# Designing an antibody Fv against an Agathobaculum excisionase family DNA-binding protein

Target, whose residues carry no prefix: MKTQITITNSTTLNDLPDVLTVATLAAYLHTTRQNICKMLIAGEIRSVKVGRSYRVPKVFLQEFLKGSSQQPA

Starting Fv, with heavy (H:) and light (L:) chains each numbered sequentially: VH: QVQLQESGAEVMKPGASVKISCKATGYSVKDYFMEWVKQRPGHGLEWIGEIFIGFGMEYYNEKFKGKATFTADTSSNTAYMQLSSLTSEDSAVYYCAREEDANYYWGQGTTLTVSS VL: DIELTQSPATLSVTPGDSVSLSCRASQSVLRVLHWYQQKSHESPRLLIKYASTLASGIPSRFSGSGSGTDFTLSINSVETEDFGMYFCQQGLDQDYTFGGGTKLEIK

Here is the predicted structure of the unmutated complex.
């Protein structure tokens, strides 16, 4: 079964490098790398493609976390 | 049931190239990363890199750029790693593996011997 | 790259002894640290994932602890089938790295 995305509060962004890879995003968001790839292709998390791999500046992860709607109505 | 079957042992001369195959059953290679790992006595395990053919992604450890090349064939459900310009340093056991949530489904390993 | 330093290189023990194996990372890997067992002529087997989660089918005498840079694999009352190599692996950084291993051998 595919892992559903669940955003947890157990890890701070300060512990992450400034530019993230698919592996790091999957570990941080506690999901599979396959699911991260699907999200990147769908544009749900902004990314930069470098050669044949994706890179995600930490500010783009921050955008995603804001848009995943812990936001007040 | 997920299984990975690697090609058999190889004995090669320096300067040659070799292509190791990894046939998957129980899943489609296009849907998951395929990892490649080198193991030598005294050097432990070394991650070579990975391919995710379904998204056109490849990642090589810097140490193996120019040495290893990954491909996959979805019609035969088989991943491949080519090693070029072989030297005695390339003598090792090479594993393919599918990773899911830290759980690896390993191939049986392919022993490569490079000797003159 | 994140270096993983395992210690000791070799542990010689008698079945029934309890042991702890160390893995130290050169920088924080959060809790993304996995432990594998490899016996002679076999592929590695997952023991512990994410520092402390026991993998399916692994006996409860194995446990893991730690976060950040310092991690421990513990085996309570070593059994004869436990002898072999133990590797840690970090999965936080894309350039996955393995520790050099600890050999657990019979005294």
């Amino acid at each position: 079964m595919k892992t559903q995305i669940t955003i947890t509060n157990s890890t701070t962004l300060n512990d992450l490098p400034d530019v993230l890879t698919v592996a790091t995003l999957a570990a941080y968001l506690h999901t599979t790398r396959q699911n991260i790839c699907k999200m990147l292709i769908a544009g749900e998390i902004r990314s930069v493609k470098v050669g044949r791999s994706y890179r995600v500046p930490k500010v783009f992860l921050q955008e995603f976390l804001k848009g995943s709607s812990q936001q007040p109505a | 049931q997920v299984q990975l079957q690697e090609s058999g042992a190889e004995v090669m001369k320096p300067g040659a190239s070799v292509k190791i195959s990894c046939k998957a059953t129980g899943y489609s290679v296009k849907d998951y990363f395929m990892e490649w790992v080198k193991q030598r006595p005294g050097h432990g395990l070394e991650w070579i890199g990975e391919i995710f053919i379904g998204f056109g992604m490849e990642y090589y450890n810097e140490k193996f750029k120019g040495k290893a090349t990954f491909t996959a064939d979805t019609s035969s459900n088989t991943a491949y790693m080519q090693l070029s310009s072989l030297t005695s340093e390339d003598s090792a056991v090479y594993y393919c593996a599918r990773e899911e949530d830290a759980n690896y489904y390993w191939g049986q390993g392919t022993t490569l011997t490079v000797s003159s | 790259d994140i270096e993983l330093t395992q210690s000791p290189a070799t542990l010689s023990v008698t079945p029934g002894d309890s042991v702890s194996l160390s893995c130290r990372a050169s920088q924080s890997v959060l809790r993304v640290l996995h432990w594998y067992q490899q016996k002679s002529h076999e592929s590695p087997r997952l023991l512990i994932k994410y520092a402390s989660t026991l993998a399916s089918g692994i006996p409860s005498r194995f446990s893991g602890s730690g976060s950040g840079t310092d991690f421990t694999l513990s085996i309570n009352s070593v059994e004869t089938e436990d002898f072999g190599m133990y590797f840690c692996q970090q999965g936080l950084d894309q350039d996955y790295t393995f520790g050099g291993g600890t050999k657990l051998e019979i005294k």

Every structure and outcome here comes from prediction, and none from measurement.

## CDR-H2 and its neighbours

Problem: Step 1 makes H:F52H/H:G56D. H:F52 rests against Q34, while H:G56 grazes K49 and R52. True or false: the variant is predicted to bind less tightly than its parent, the best design so far.

Solution: False; predicted binding tightens, and both mutations are kept. H:H52 only brushes Q34, which H:F55 now covers, and H:D56 forms a salt bridge with R52. An acid plausibly suits this basic patch, though either mutation could be responsible.

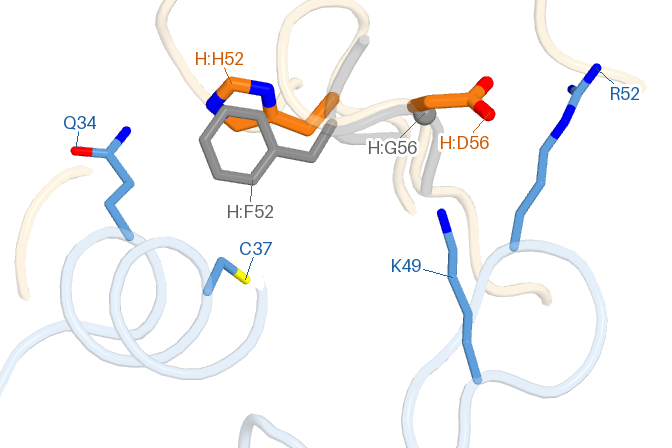
H:F52H/H:G56D near Q34, C37, K49 and R52, with old side chains gray, new ones orange and target residues blue. Throughout, dashed lines are the polar contacts of just the one model drawn; the discussion ignores those that don't recur across predictions.

Problem: Step 2, H:E35R/H:E50A, replaces two glutamates salt-bridged to R33. Would modelled binding be weaker or stronger?

Solution: Much weaker, most likely, and no reliable pose emerges. Removing two acids and adding a positive charge probably makes the site hostile to R33.

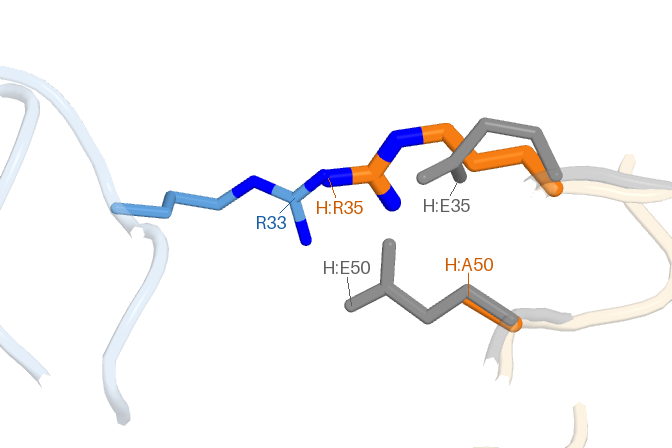
H:E35R/H:E50A laid onto the parent's pose, with R33.

Problem: Step 3 is H:F33P/H:F55A. H:F33 lies against R33, Q34 and C37, and H:F55 against Q34, C37, K38 and I41. Can you tell me whether predicted affinity is lost or gained?

Solution: Predicted affinity is lost. H:P33 reaches only Q34, and H:A55 makes just a backbone hydrogen bond to K49. Small side chains apparently cannot cover this helix as two rings do.

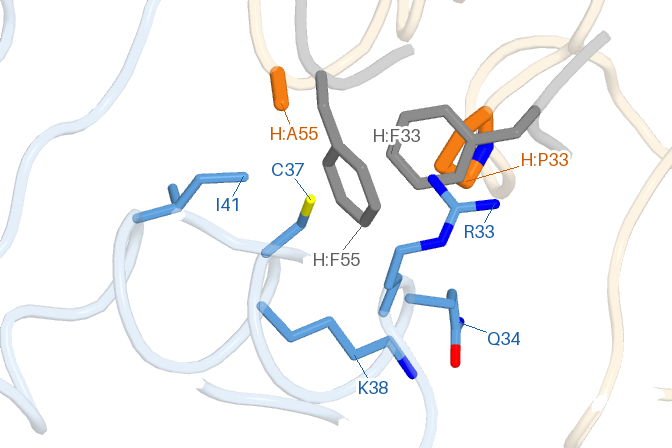
H:F33P/H:F55A beside R33, Q34, C37, K38 and I41.

Problem: H:E58 holds R52 by packing, a salt bridge and a backbone-to-backbone hydrogen bond. L:Y96 contacts A23 and hydrogen-bonds to R33. Suppose step 4 swaps in H:E58P/L:Y96K. Is that a predicted upgrade?

Solution: No, a severe predicted downgrade, with no trustworthy pose. Proline lacks both the charge and a backbone NH, and lysine could repel R33. Either may be enough.

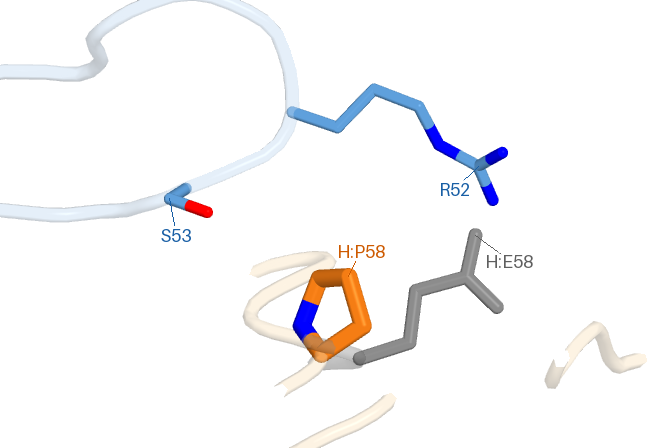
H:E58P with R52 and S53.

Problem: Step 5, H:D56G/L:D93G, removes an aspartate bridged to R52 and another that skims T24. By your best estimate, is binding strengthened, weakened or preserved?

Solution: Weakened, by the model's estimate. H:G56 barely reaches K49 and R52, L:G93 skims T21, and L:Q94 lets go of A23. The lost salt bridge or a looser CDR-L3 could explain it.

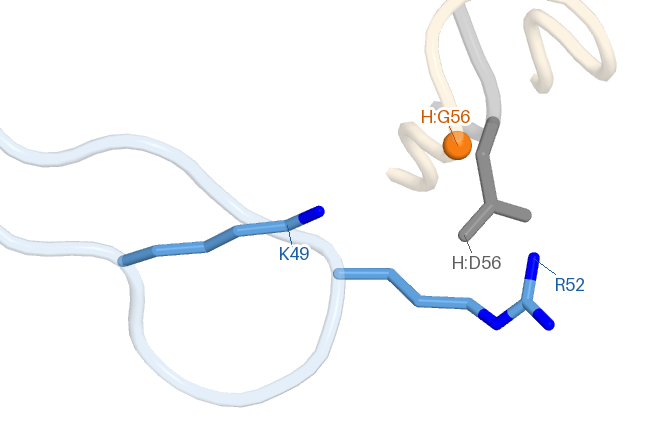
H:D56G near K49 and R52.

Problem: Step 6, H:E35Y/H:D56E, changes salt-bridge partners of R33 and R52, respectively. True or false: predicted binding is less tight than the parent's.

Solution: True, it is predicted to loosen. The pose shifts, H:Y35 packs and hydrogen-bonds with R33, and H:E56 makes only a backbone hydrogen bond to K49. These neutral contacts seem poor substitutes for the two salt bridges.

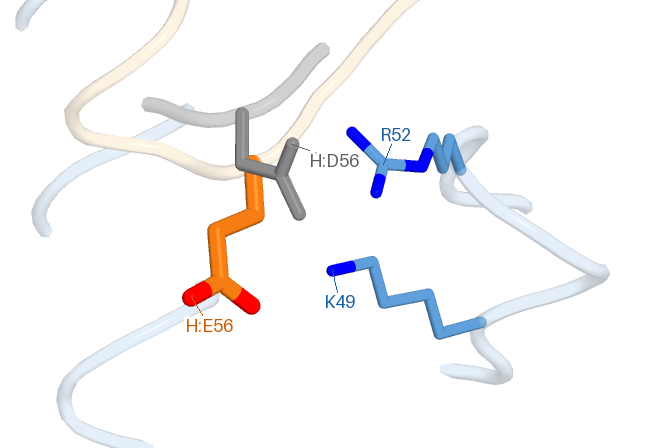
H:D56E near K49 and R52.

Problem: Step 7 is H:D56G/L:D95N. H:D56 pairs with R52, while L:D95 has no steady target contact. Would modelled binding be weaker or stronger?

Solution: Probably neither, so the parent stays. The salt bridge goes and L:N95 remains uninvolved, but H:M57 gains I41 and H:Y59 gains S53. Losing H:D56 can evidently be tolerated, so it may not explain step 5 alone.

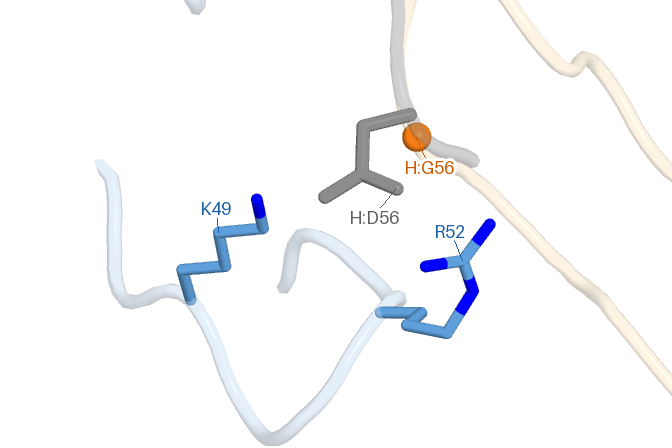
H:D56G with K49 and R52.

## The light-chain loops and nearby heavy-chain positions

Problem: Step 8 makes H:F33Y/L:Q94I. H:F33 contacts R33, Q34 and C37. L:Q94 lies against T21 and A23 and hydrogen-bonds to the A23 backbone. Could you say whether predicted affinity falls or rises?

Solution: Predicted affinity falls. H:Y33 keeps only R33, and L:I94 only T21. The added hydroxyl may fit poorly, and isoleucine's side chain cannot hydrogen-bond.

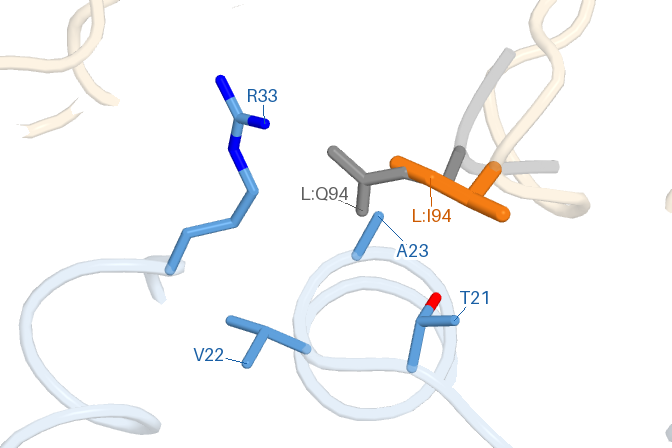
L:Q94I near T21, V22, A23 and R33.

Problem: H:Y59 grazes R55, and L:R31 has no steady contact. Suppose step 9 introduces H:Y59F/L:R31L. Would modelled binding improve?

Solution: No, it is a predicted downgrade. H:F59 brushes S53 and L:L31 stays uninvolved. The pose shifts, loosening the hold on A23 and A27 and bringing H:K65 near the like-charged R55, so the harm may be indirect.

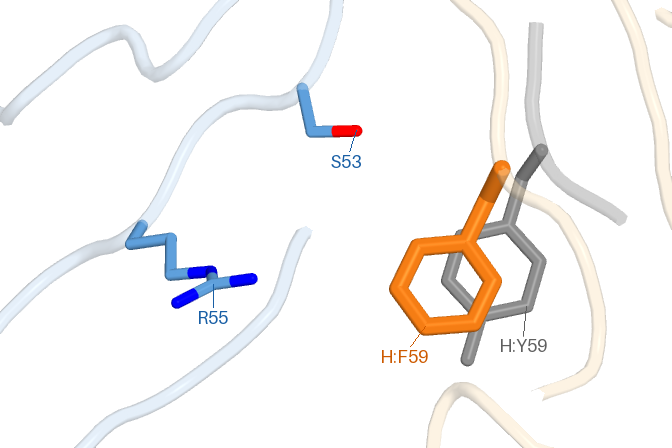
H:Y59F near S53 and R55.

Problem: Step 10 is L:A55L/L:Y96F. L:A55 has no steady contact, while L:Y96 touches A23 and hydrogen-bonds to R33. Do you expect binding to be strengthened, weakened or preserved?

Solution: Strengthened, by this estimate, and the variant becomes the parent. L:F96 lies against both A23 and R33, while L:L55 makes no steady contact. With acids already around R33, a plain ring may serve better than a hydroxyl, although L:A55L could help indirectly.

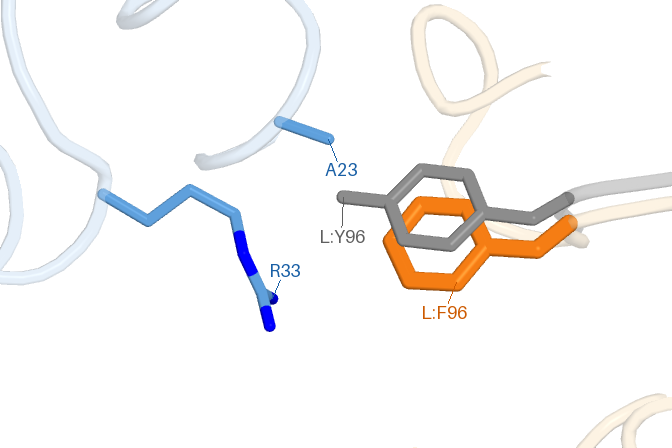
L:Y96F with A23 and R33.

Problem: Step 11 makes L:L30Y/L:Q94S. L:L30 rests on T12, and L:Q94 touches T21 and hydrogen-bonds to the A23 backbone. True or false: the variant is predicted to bind less tightly.

Solution: True, by a wide predicted margin, and the model cannot place it reliably. Tyrosine may be too bulky, or serine too short.

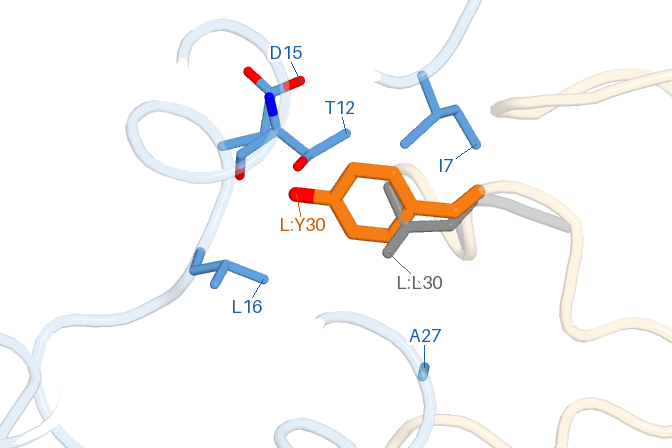
L:L30Y laid onto the parent's pose, near I7, T12, D15, L16 and A27.

Problem: Step 12, L:R31N, changes a residue with no steady target contact. Would modelled binding be weaker or stronger?

Solution: Probably neither, and the mutation is not kept. L:N31 is equally uninvolved, suggesting that the arginine contributes little.

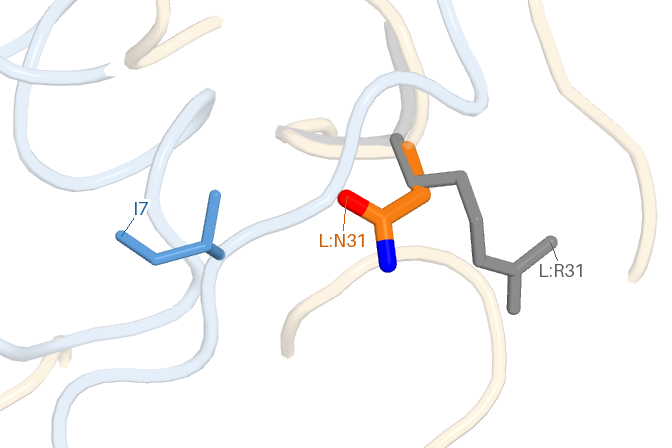
L:R31N with I7.

Problem: Step 13 is L:L92Y. The leucine packs against T24 and hydrogen-bonds to it through its backbone. Can you tell me whether predicted affinity is lost or gained?

Solution: Predicted affinity is gained, and this becomes the parent. L:Y92 keeps the T24 contacts and extends to A27, which L:L30 now also reaches. The larger ring probably covers more of this helix without disturbing the backbone bonds.

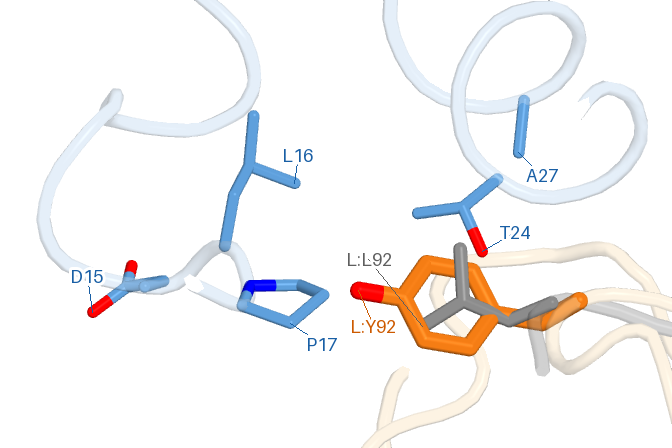
L:L92Y near D15, L16, P17, T24 and A27.

## Around CDR-H1, CDR-H2 and the A27 helix

Problem: H:F55 spans Q34, C37, K38 and I41, while H:Y59 grazes S53 and R55. Suppose step 14 swaps in H:F55L/H:Y59F. Is that a predicted upgrade?

Solution: No, a large predicted downgrade. H:F59 gains packing with V22 and S53, but H:L55 retains only I41, and H:D56 loses its bonds to K49. As in step 3, losing the H:F55 ring is a likely cause, though H:Y59F also featured in step 9's decline.

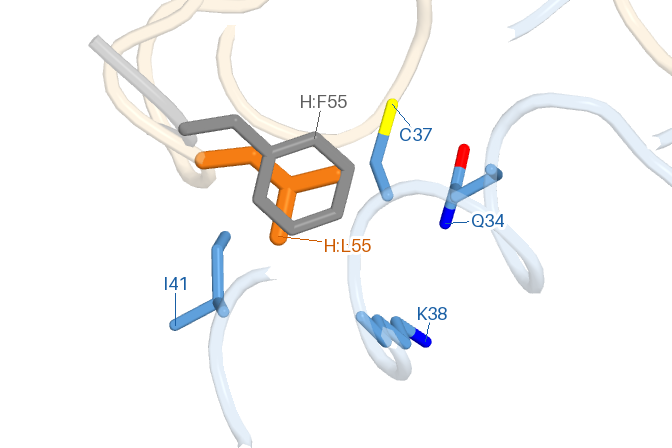
H:F55L beside Q34, C37, K38 and I41.

Problem: Step 15, H:D31F, replaces a residue with a backbone hydrogen bond to Q34. By your estimate, is binding strengthened, weakened or preserved?

Solution: Preserved, by the model's estimate, and the parent stays. H:F31 barely reaches Q34, so that bond seems dispensable.

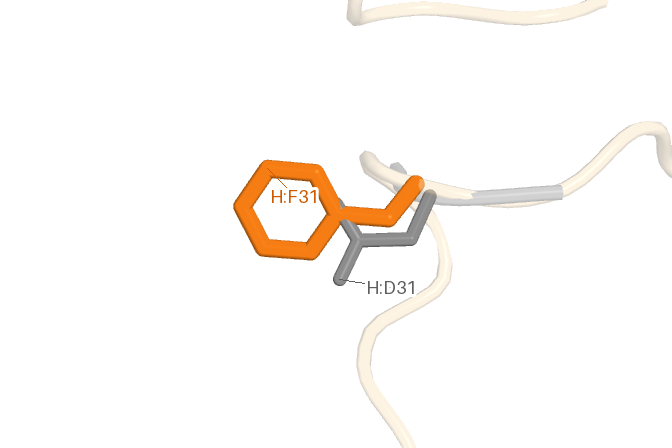
H:D31F, with no target residue close enough to draw.

Problem: Step 16 makes H:I53T/L:Y92I. H:I53 brushes R52, while L:Y92 covers T24 and A27 and makes backbone hydrogen bonds to T24. True or false: predicted binding is less tight.

Solution: True, it is predicted to be far looser. H:T53 has no steady contact. L:I92 keeps the backbone bonds and A27 but stops packing on T24, and L:L30 loses A27. Branched isoleucine may fit poorly here, or H:I53 may support its own loop.

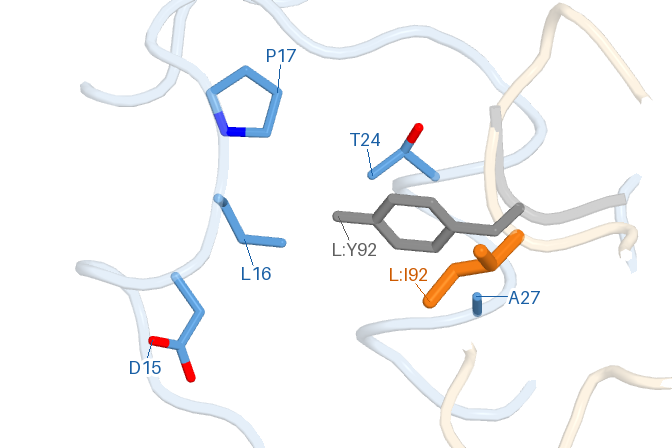
L:Y92I near D15, L16, P17, T24 and A27.

Problem: Step 17, H:E58D, shortens an acid that packs and salt-bridges with R52 and makes backbone hydrogen bonds to R52 and S53. Would modelled binding be weaker or stronger?

Solution: Probably neither, so the glutamate stays. H:D58 keeps all these contacts, suggesting that charge and backbone matter more than length.

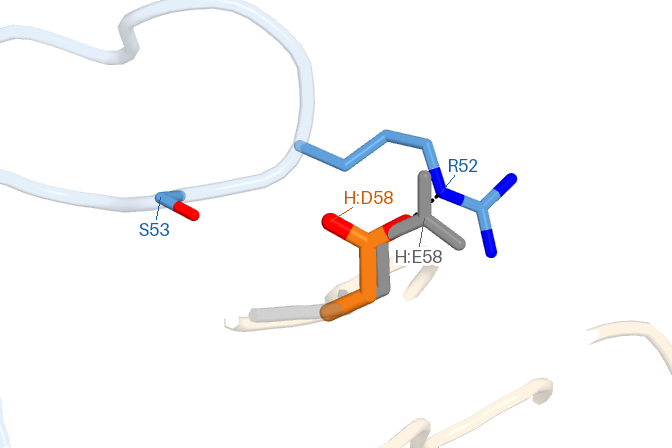
H:E58D with R52 and S53.

Problem: Step 18 is L:L30V. The leucine lies against T11 and A27. Could you say whether predicted affinity falls or rises?

Solution: Predicted affinity falls sharply. L:V30 only grazes T11, and across the interface H:D56 loses its backbone bond to K49. Valine seems too short to span T11 and A27.

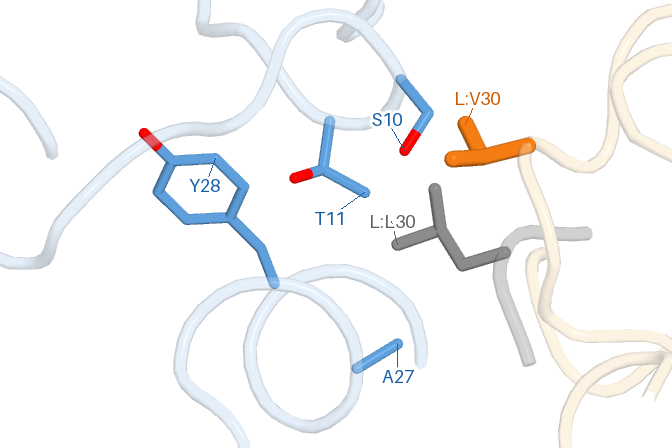
L:L30V near S10, T11, A27 and Y28.

## The whole interface

The best design comes from step 13 and carries H:F52H/H:G56D/L:A55L/L:L92Y/L:Y96F. It is predicted to bind far better than the starting Fv, with a confidently modelled interface.

Final sequence: VH: QVQLQESGAEVMKPGASVKISCKATGYSVKDYFMEWVKQRPGHGLEWIGEIHIGFDMEYYNEKFKGKATFTADTSSNTAYMQLSSLTSEDSAVYYCAREEDANYYWGQGTTLTVSS VL: DIELTQSPATLSVTPGDSVSLSCRASQSVLRVLHWYQQKSHESPRLLIKYASTLLSGIPSRFSGSGSGTDFTLSINSVETEDFGMYFCQQGYDQDFTFGGGTKLEIK

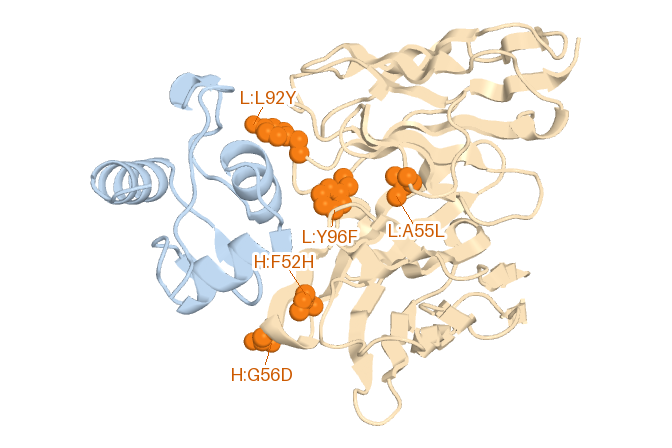
The final complex, with the target pale blue, the binder pale orange and mutated side chains as orange spheres.

The predictions favor acids facing the target's arginines. H:E35, H:E50 and H:E99 surround R33, and H:58 holds R52 with either glutamate or aspartate. H:D56 adds bridges to K49 and R52 but appears less essential.

They also favor rings against the helices: H:F33 on R33 and C37, H:F55 from Q34 to I41, L:F96 on A23 and R33, and L:Y92 on T24 and A27. L:L30 needs leucine's reach, and L:Q94 is best left beside T21. H:31 and L:31 look more tolerant.

Though mostly from paired mutations, the predictions argue against positive charge near R33, proline at H:33 or H:58, smaller side chains at H:55, isoleucine at L:92, and valine or tyrosine at L:30.